A binder for this site on Actinoplanes catalase had to cover exposed methionine and aromatic side chains while accommodating the charged groups among them, on a surface built from helix, strand and loop. All structures described here were computed models, and every binding outcome was predicted from them rather than measured.

Target sequence: MITCVVHYTIDPSKIEAFERFAREWMRLVTAHGGIHHGYFLPAEGASDKAEALFSFESMAAYERYRTLFGVDAEFVAADRIREESGCVLRYDRTFMRPLLPNG

Starting 94-residue minibinder: GKRVDLRVDKIPDDDGKLFLLISWRVTDTETGDSYSNALLMSAIRSKEELSEALKIDGIDPADITDDVVAAVKELAERVAALPVGSVEEATVRL

Computed backbone of the complex, before any changes:
Amino acid sequence: MITCVVHYTIDPSKIEAFERFAREWMRLVTAHGGIHHGYFLPAEGASDKAEALFSFESMAAYERYRTLFGVDAEFVAADRIREESGCVLRYDRTFMRPLLPNG
Amino acid sequence: GKRVDLRVDKIPDDDGKLFLLISWRVTDTETGDSYSNALLMSAIRSKEELSEALKIDGIDPADITDDVVAAVKELAERVAALPVGSVEEATVRL
């Protein structure tokens, strides 16, 4: 199992658009064989940082998920929320091995 | 200008299938500002496909020049030919 951690820098004035994007992305990850651990939004501290964590059973499964970007109509529609609102200013990703409480 | 530091690691998945982990950091040498990202791949892609993969996800696409793409491809090809656990690094100035 491999976990992808996405580190977002967001525009805080566009948090509602980011939430719409995140809800669609969580659904799509789950629909395509991923386990989404959630989006973590600003509460106290930095107003412009968010995190998302999701896992796939293998690196091959993650690689197949990535082939849907720019091709699958639902992924394209979700990306349009992000692109048109400008809610995400940049993002980086890190791949991690999960150590989960139940497994 | 800018500097791109590249790293490619050859790593095993849980089932023993081998992947290349491509990592890069872009640094503006005048301001010191930097960002980093990573990509997993199981096979070496064409320069065009690799260029698209490196530019995707809201990273500043102007920083992924032809020289960066060529360096990534060369580094990935070298590491792919090495034992699991191998790492190679390179630097590209923009």

The first mutant combined Ser23→Asn, at a binder strand position without lasting target contact, and Ile56→Leu, where the first helix rested on target Phe69. Predicted binding was reduced relative to the start. Leu56 left Phe69 and made a backbone hydrogen bond to target Tyr91, while Asn23 found no partner. The lost nonpolar packing may have mattered.

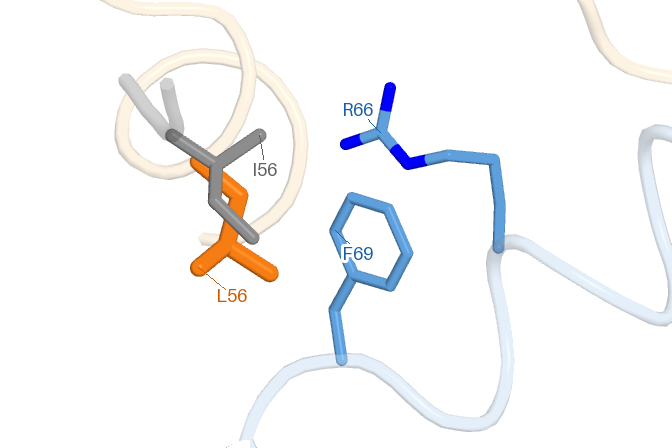
Ile56→Leu near target Arg66 and Phe69, with the old side chain gray, the new one orange and target residues blue. Here and below, any dashes link polar atoms that lie close in one sampled model; the text counts only contacts that most of the models share.

Ile56→Leu was then made alone in the starting design, again changing the partner of target Phe69. Predicted binding was essentially unchanged, and the mutation was not kept. Leucine lay against target Phe69 and Gly70, suggesting that either isomer fitted and that the earlier loss involved Asn23.

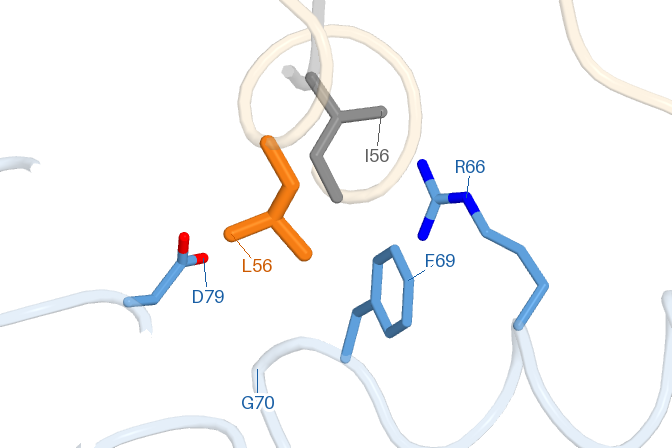
Ile56→Leu with target Arg66, Phe69, Gly70 and Asp79.

Leu21→Ala shortened a strand residue touching target Phe95, alongside Met41→Glu, which grazed target Glu63, and Ile64→Leu in a noncontacting loop. This mutant was expected to be a much weaker binder. It could not be placed reliably, though lost hydrophobic contact and repulsion between glutamates were plausible causes.

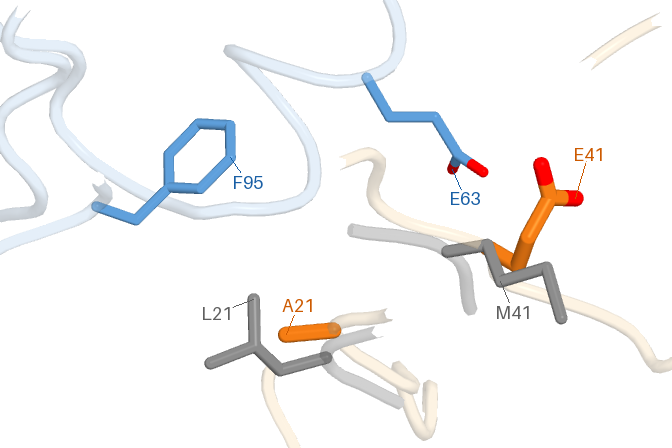
Met41→Glu and Leu21→Ala with target Glu63 and Phe95.

Next came Asp14→Ile, Tyr35→Trp and Leu40→Gln. Loop residue Asp14 had hydrogen-bonded to the target's Met1 backbone; on the third strand, Tyr35 had brushed target Arg90 and Leu40 had covered target Met59 and Phe95. Predicted binding was greatly reduced, with no dependable complex. A polar amide may have suited that greasy patch poorly.

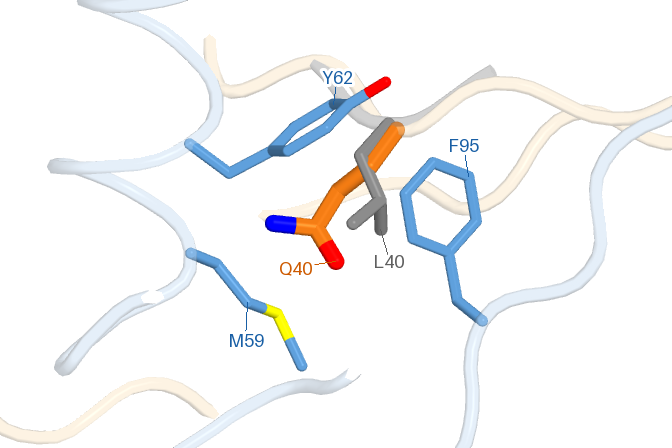
Leu40→Gln, overlaid on the earlier design's pose, with target Met59, Tyr62 and Phe95.

Asp14→Phe and Leu40→Trp altered the same contacts with target Met1, Met59 and Phe95, joined by Ser34→Arg at the edge of target Arg90. A far weaker binder was predicted. Its orientation was uncertain; crowding by tryptophan, a lost hydrogen bond or neighboring positive charges could each have contributed.

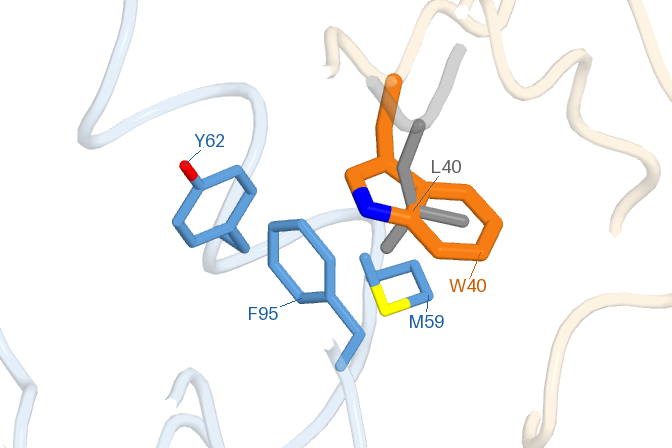
Leu40→Trp with target Met59, Tyr62 and Phe95.

Asp13→Ser changed a first-strand residue that touched target Ser58 and Met59 and hydrogen-bonded to the latter's backbone. It came with Tyr35→Arg, beside target Arg90. Predicted binding was sharply reduced, and no trustworthy placement emerged. Serine was perhaps too short for that bond, or the arginines repelled each other.

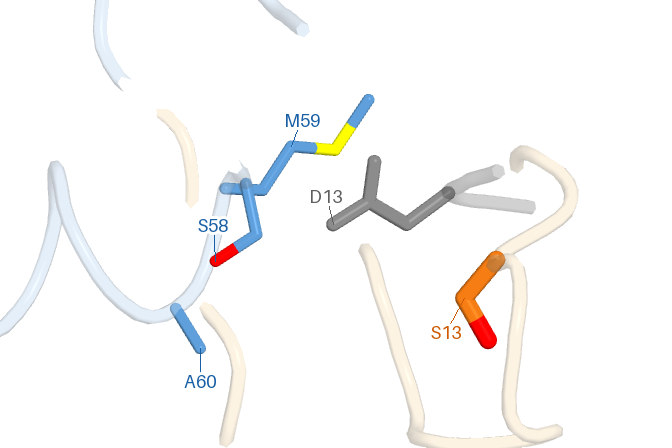
Asp13→Ser, overlaid on the earlier design's pose, with target Ser58, Met59 and Ala60.

Asp14→Gln, at the contact with target Met1, was paired with Phe19→Tyr, whose second-strand ring had rested on target Met59 and Ala60. The mutant was expected to bind much more weakly. Without a reliable structure, the cost of burying a hydroxyl remained a guess, inseparable from the loss of Asp14.

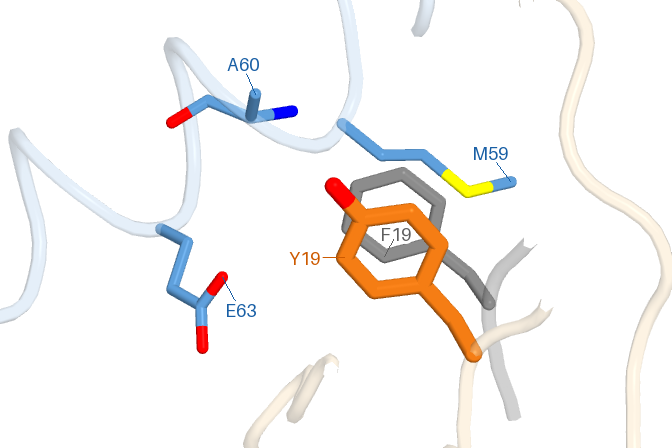
Phe19→Tyr with target Met59, Ala60 and Glu63.

Lys73→Arg changed a second-helix residue with no persistent target contact. Predicted binding stayed about level, so the start remained the best design so far. Arginine kept the charge and likewise had no partner, although binder Asn37 gained a hydrogen bond to target Tyr91.

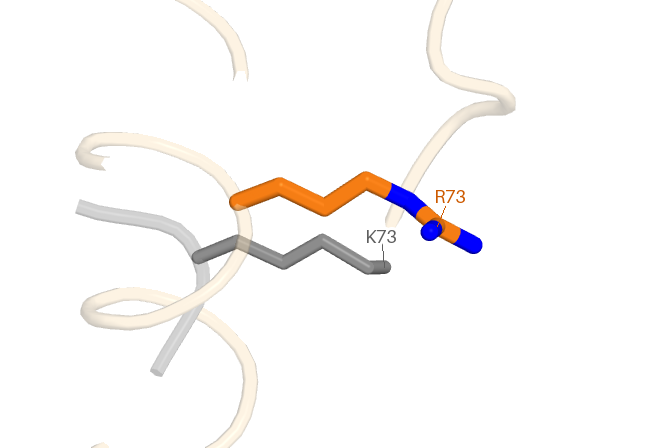
Lys73→Arg, with no target residue close enough to draw.

Met41→Arg and Ser42→Pro both faced target Glu63, which the methionine had skimmed and the loop serine had hydrogen-bonded through backbone and side chain. Predicted binding fell steeply, leaving no credible pose. Proline has neither a backbone NH nor a hydroxyl, a likely liability here, though Arg41 may have shared the blame.

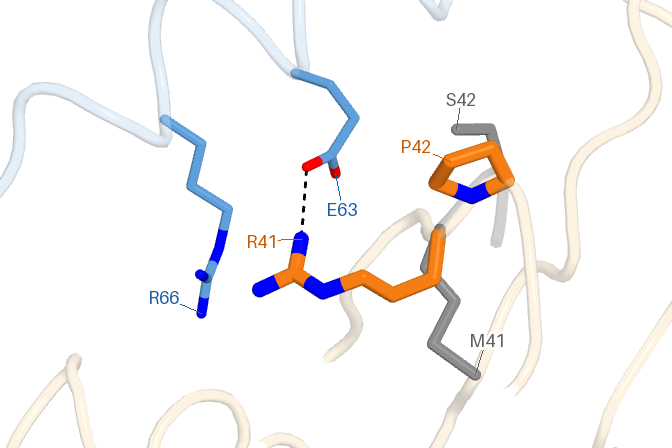
Ser42→Pro and Met41→Arg with target Glu63 and Arg66.

Ile56→Leu, at target Phe69, returned with Leu18→Val, at a noncontacting strand position, and Ile59→Phe, in a loop just reaching target Tyr91. Predicted binding was improved, and all three were carried forward. Leu56 touched target Phe69 and Gly70, and its backbone bonded to target Arg66. Binder Asn37 and Ala38 gained hydrogen bonds to target Tyr91 and Arg93, respectively, and Leu40 reached target Tyr62. Since Leu56 alone had been neutral, Val18 or Phe59 may have adjusted the fold, although neither held a target contact.

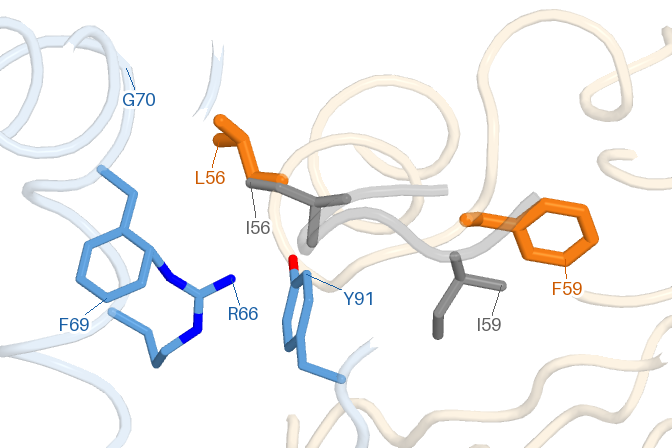
Ile56→Leu and Ile59→Phe with target Arg66, Phe69, Gly70 and Tyr91.

On this new background, Ala38→Glu changed a strand residue whose backbone bonded to target Arg93, and Gly58→Glu a loop residue grazing target Tyr91. The result was expected to be a much weaker binder. Glu38 formed a salt bridge with target Arg66 and a hydrogen bond with target Tyr62, but binder Asn37 lost its bonds to the target's Tyr91 and Arg93 backbone. The new interactions apparently could not repay disturbing that strand.

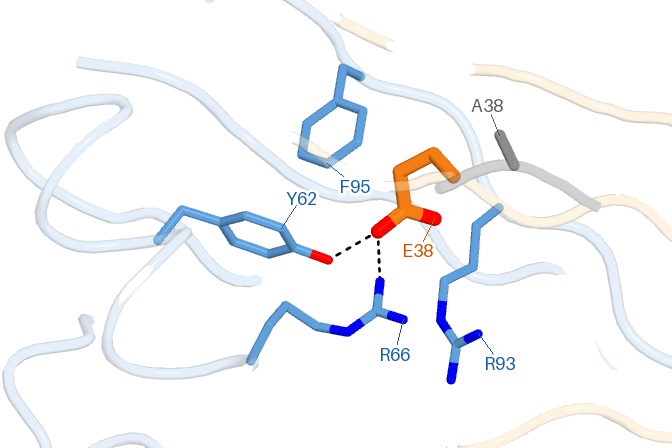
Ala38→Glu with target Tyr62, Arg66, Arg93 and Phe95.

Asn37→Lys replaced that backbone-binding amide, while Asp57→Leu replaced the first-helix carboxylate bridging target Arg66 and Arg93. Predicted binding was severely reduced, and the complex was poorly defined. Adding a positive charge and removing a negative one probably ill suited this arginine-rich surface.

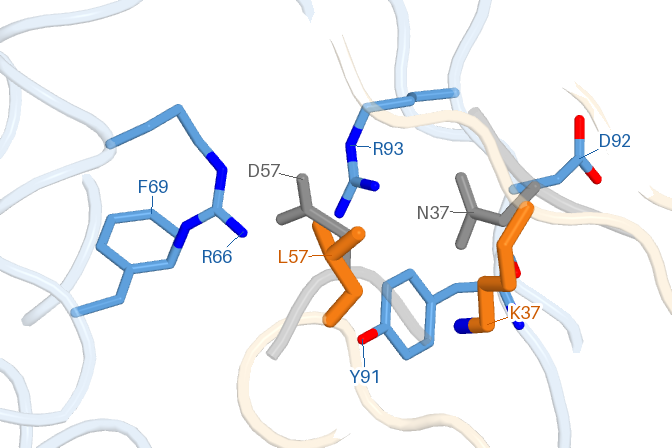
Asn37→Lys and Asp57→Leu, overlaid on the earlier design's pose, with target Arg66, Phe69, Tyr91, Asp92 and Arg93.

Ala70→Ser and Ala80→Glu altered second-helix positions that made no sustained target contact. This mutant was expected to be a stronger binder and became the best design so far. Neither new side chain engaged the target, so the contacts did not explain the gain.

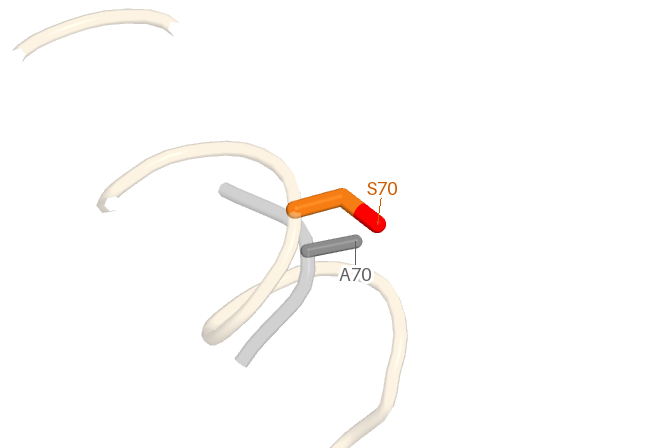
Ala70→Ser, with no target residue within drawing range.

Ser34→Asp, at the fringe of target Arg90, was combined with Asn37→Ser, which faced target Tyr91 through Arg93, and Leu56→Val, which contacted target Arg66 and Phe69. Predicted binding was greatly reduced. Asp34 still only brushed Arg90, and Val56 kept Phe69 but lost the Arg66 bond. Ser37 bonded to Arg93 yet no longer held the target backbone, possibly for lack of reach.

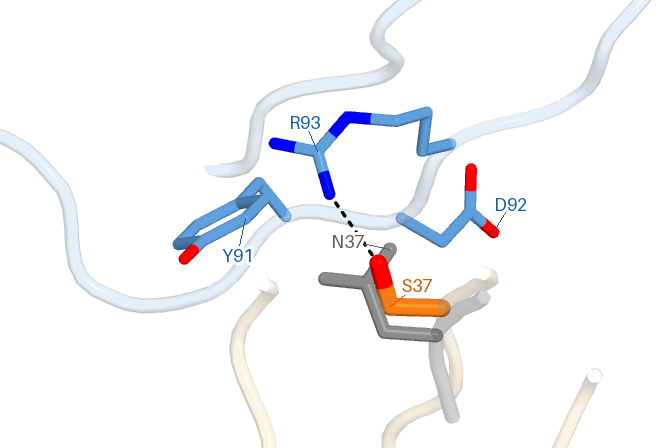
Asn37→Ser with target Tyr91, Asp92 and Arg93.

Another mutant carried Phe19→Leu over target Met59 and Ala60, Leu56→Phe against target Phe69, and Asp57→Glu at target Arg66 and Arg93. Much weaker binding was predicted, without a convincing pose. Because each mutation preserved charge or hydrophobic character, side-chain shape seemed to matter at one or more of these positions.

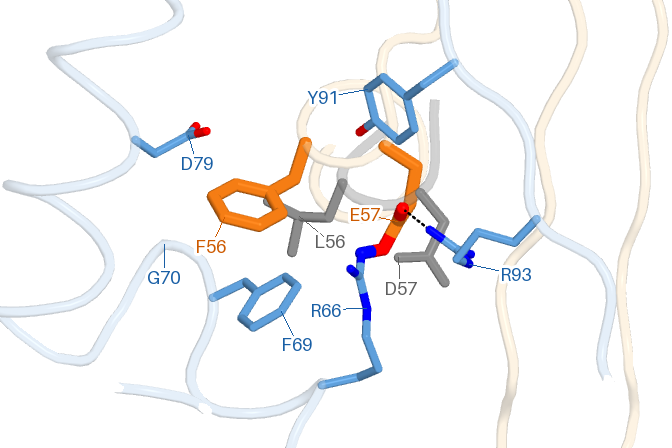
Leu56→Phe and Asp57→Glu with target Arg66, Phe69, Gly70, Asp79, Tyr91 and Arg93.

Asp57→Asn alone neutralized the partner of target Arg66 and Arg93. Predicted binding was reduced. The similarly sized amide still hydrogen-bonded to both arginines but formed no salt bridges, implying that the charge itself contributed.

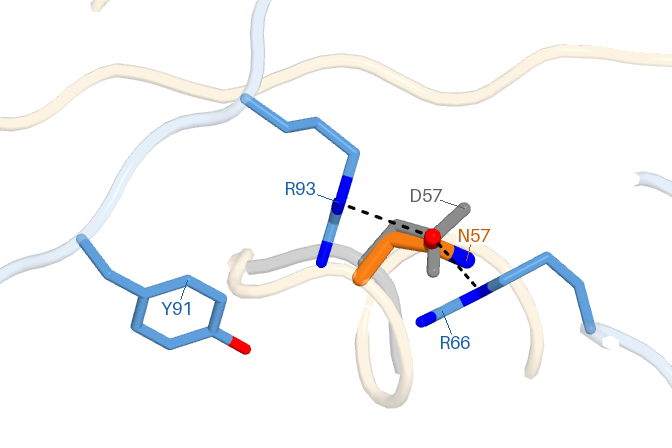
Asp57→Asn with target Arg66, Tyr91 and Arg93.

Val72→Ile enlarged a second-helix residue that had no regular target partner. Predicted binding was improved, and the mutation was kept. Ile72 stayed off the interface, but binder Phe19 now touched target Glu63, Asp57 lay against target Arg66, and the backbone bond to that arginine passed from Leu56 to Ala53. Altered packing within the binder may have reseated its first helix.

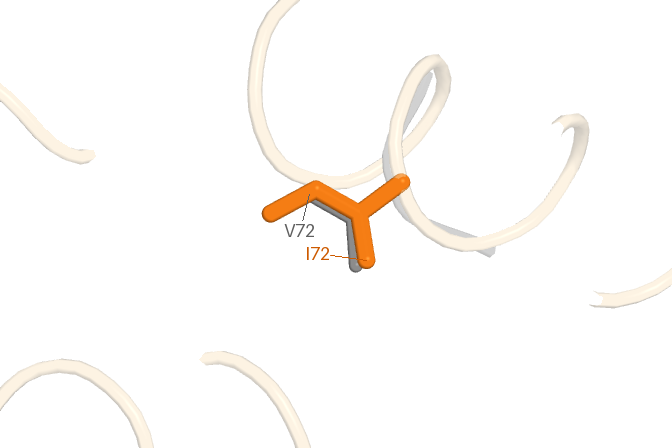
Val72→Ile, with no target residue near enough to show.

The best design overall carried Leu18→Val, Ile56→Leu, Ile59→Phe, Ala70→Ser, Val72→Ile and Ala80→Glu, and was expected to be a far stronger binder than the start, with a confidently modeled interface.

Final sequence: GKRVDLRVDKIPDDDGKVFLLISWRVTDTETGDSYSNALLMSAIRSKEELSEALKLDGFDPADITDDVVSAIKELAERVEALPVGSVEEATVRL

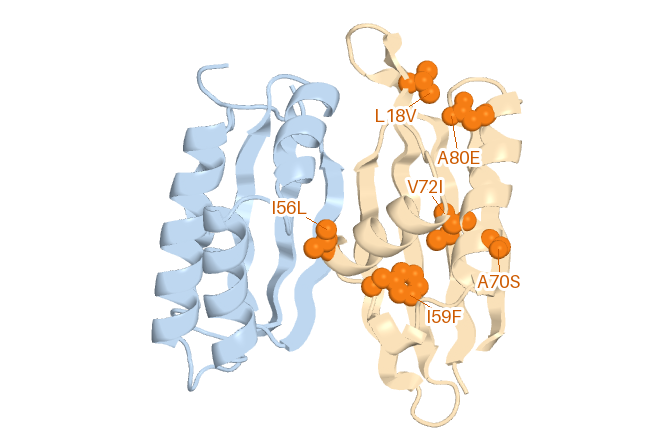
The final complex, with the target pale blue, the binder pale orange and side chains differing from the start as orange spheres.

The predictions favored nonpolar cover for target Met59 and Phe95, supplied by binder Ile11, Phe19, Leu21 and Leu40, with leucine or isoleucine at position 56 against target Phe69. Around these they favored closely fitted polar groups: Asp13 and Asp14 at the target's Met59 and Met1 backbone, Asn37 along target Tyr91 to Arg93, Ser42 at target Glu63, and a negatively charged Asp57 at target Arg66 and Arg93.

They disfavored neutralizing Asp57, as well as mutants that shortened Leu21, replaced Phe19 or Asn37, or put glutamate at 38, a polar or oversized residue at 40 or proline at 42, although those changes were seen only in combinations. The predicted gains came from preserving the interface chemistry while changing residues mostly outside it.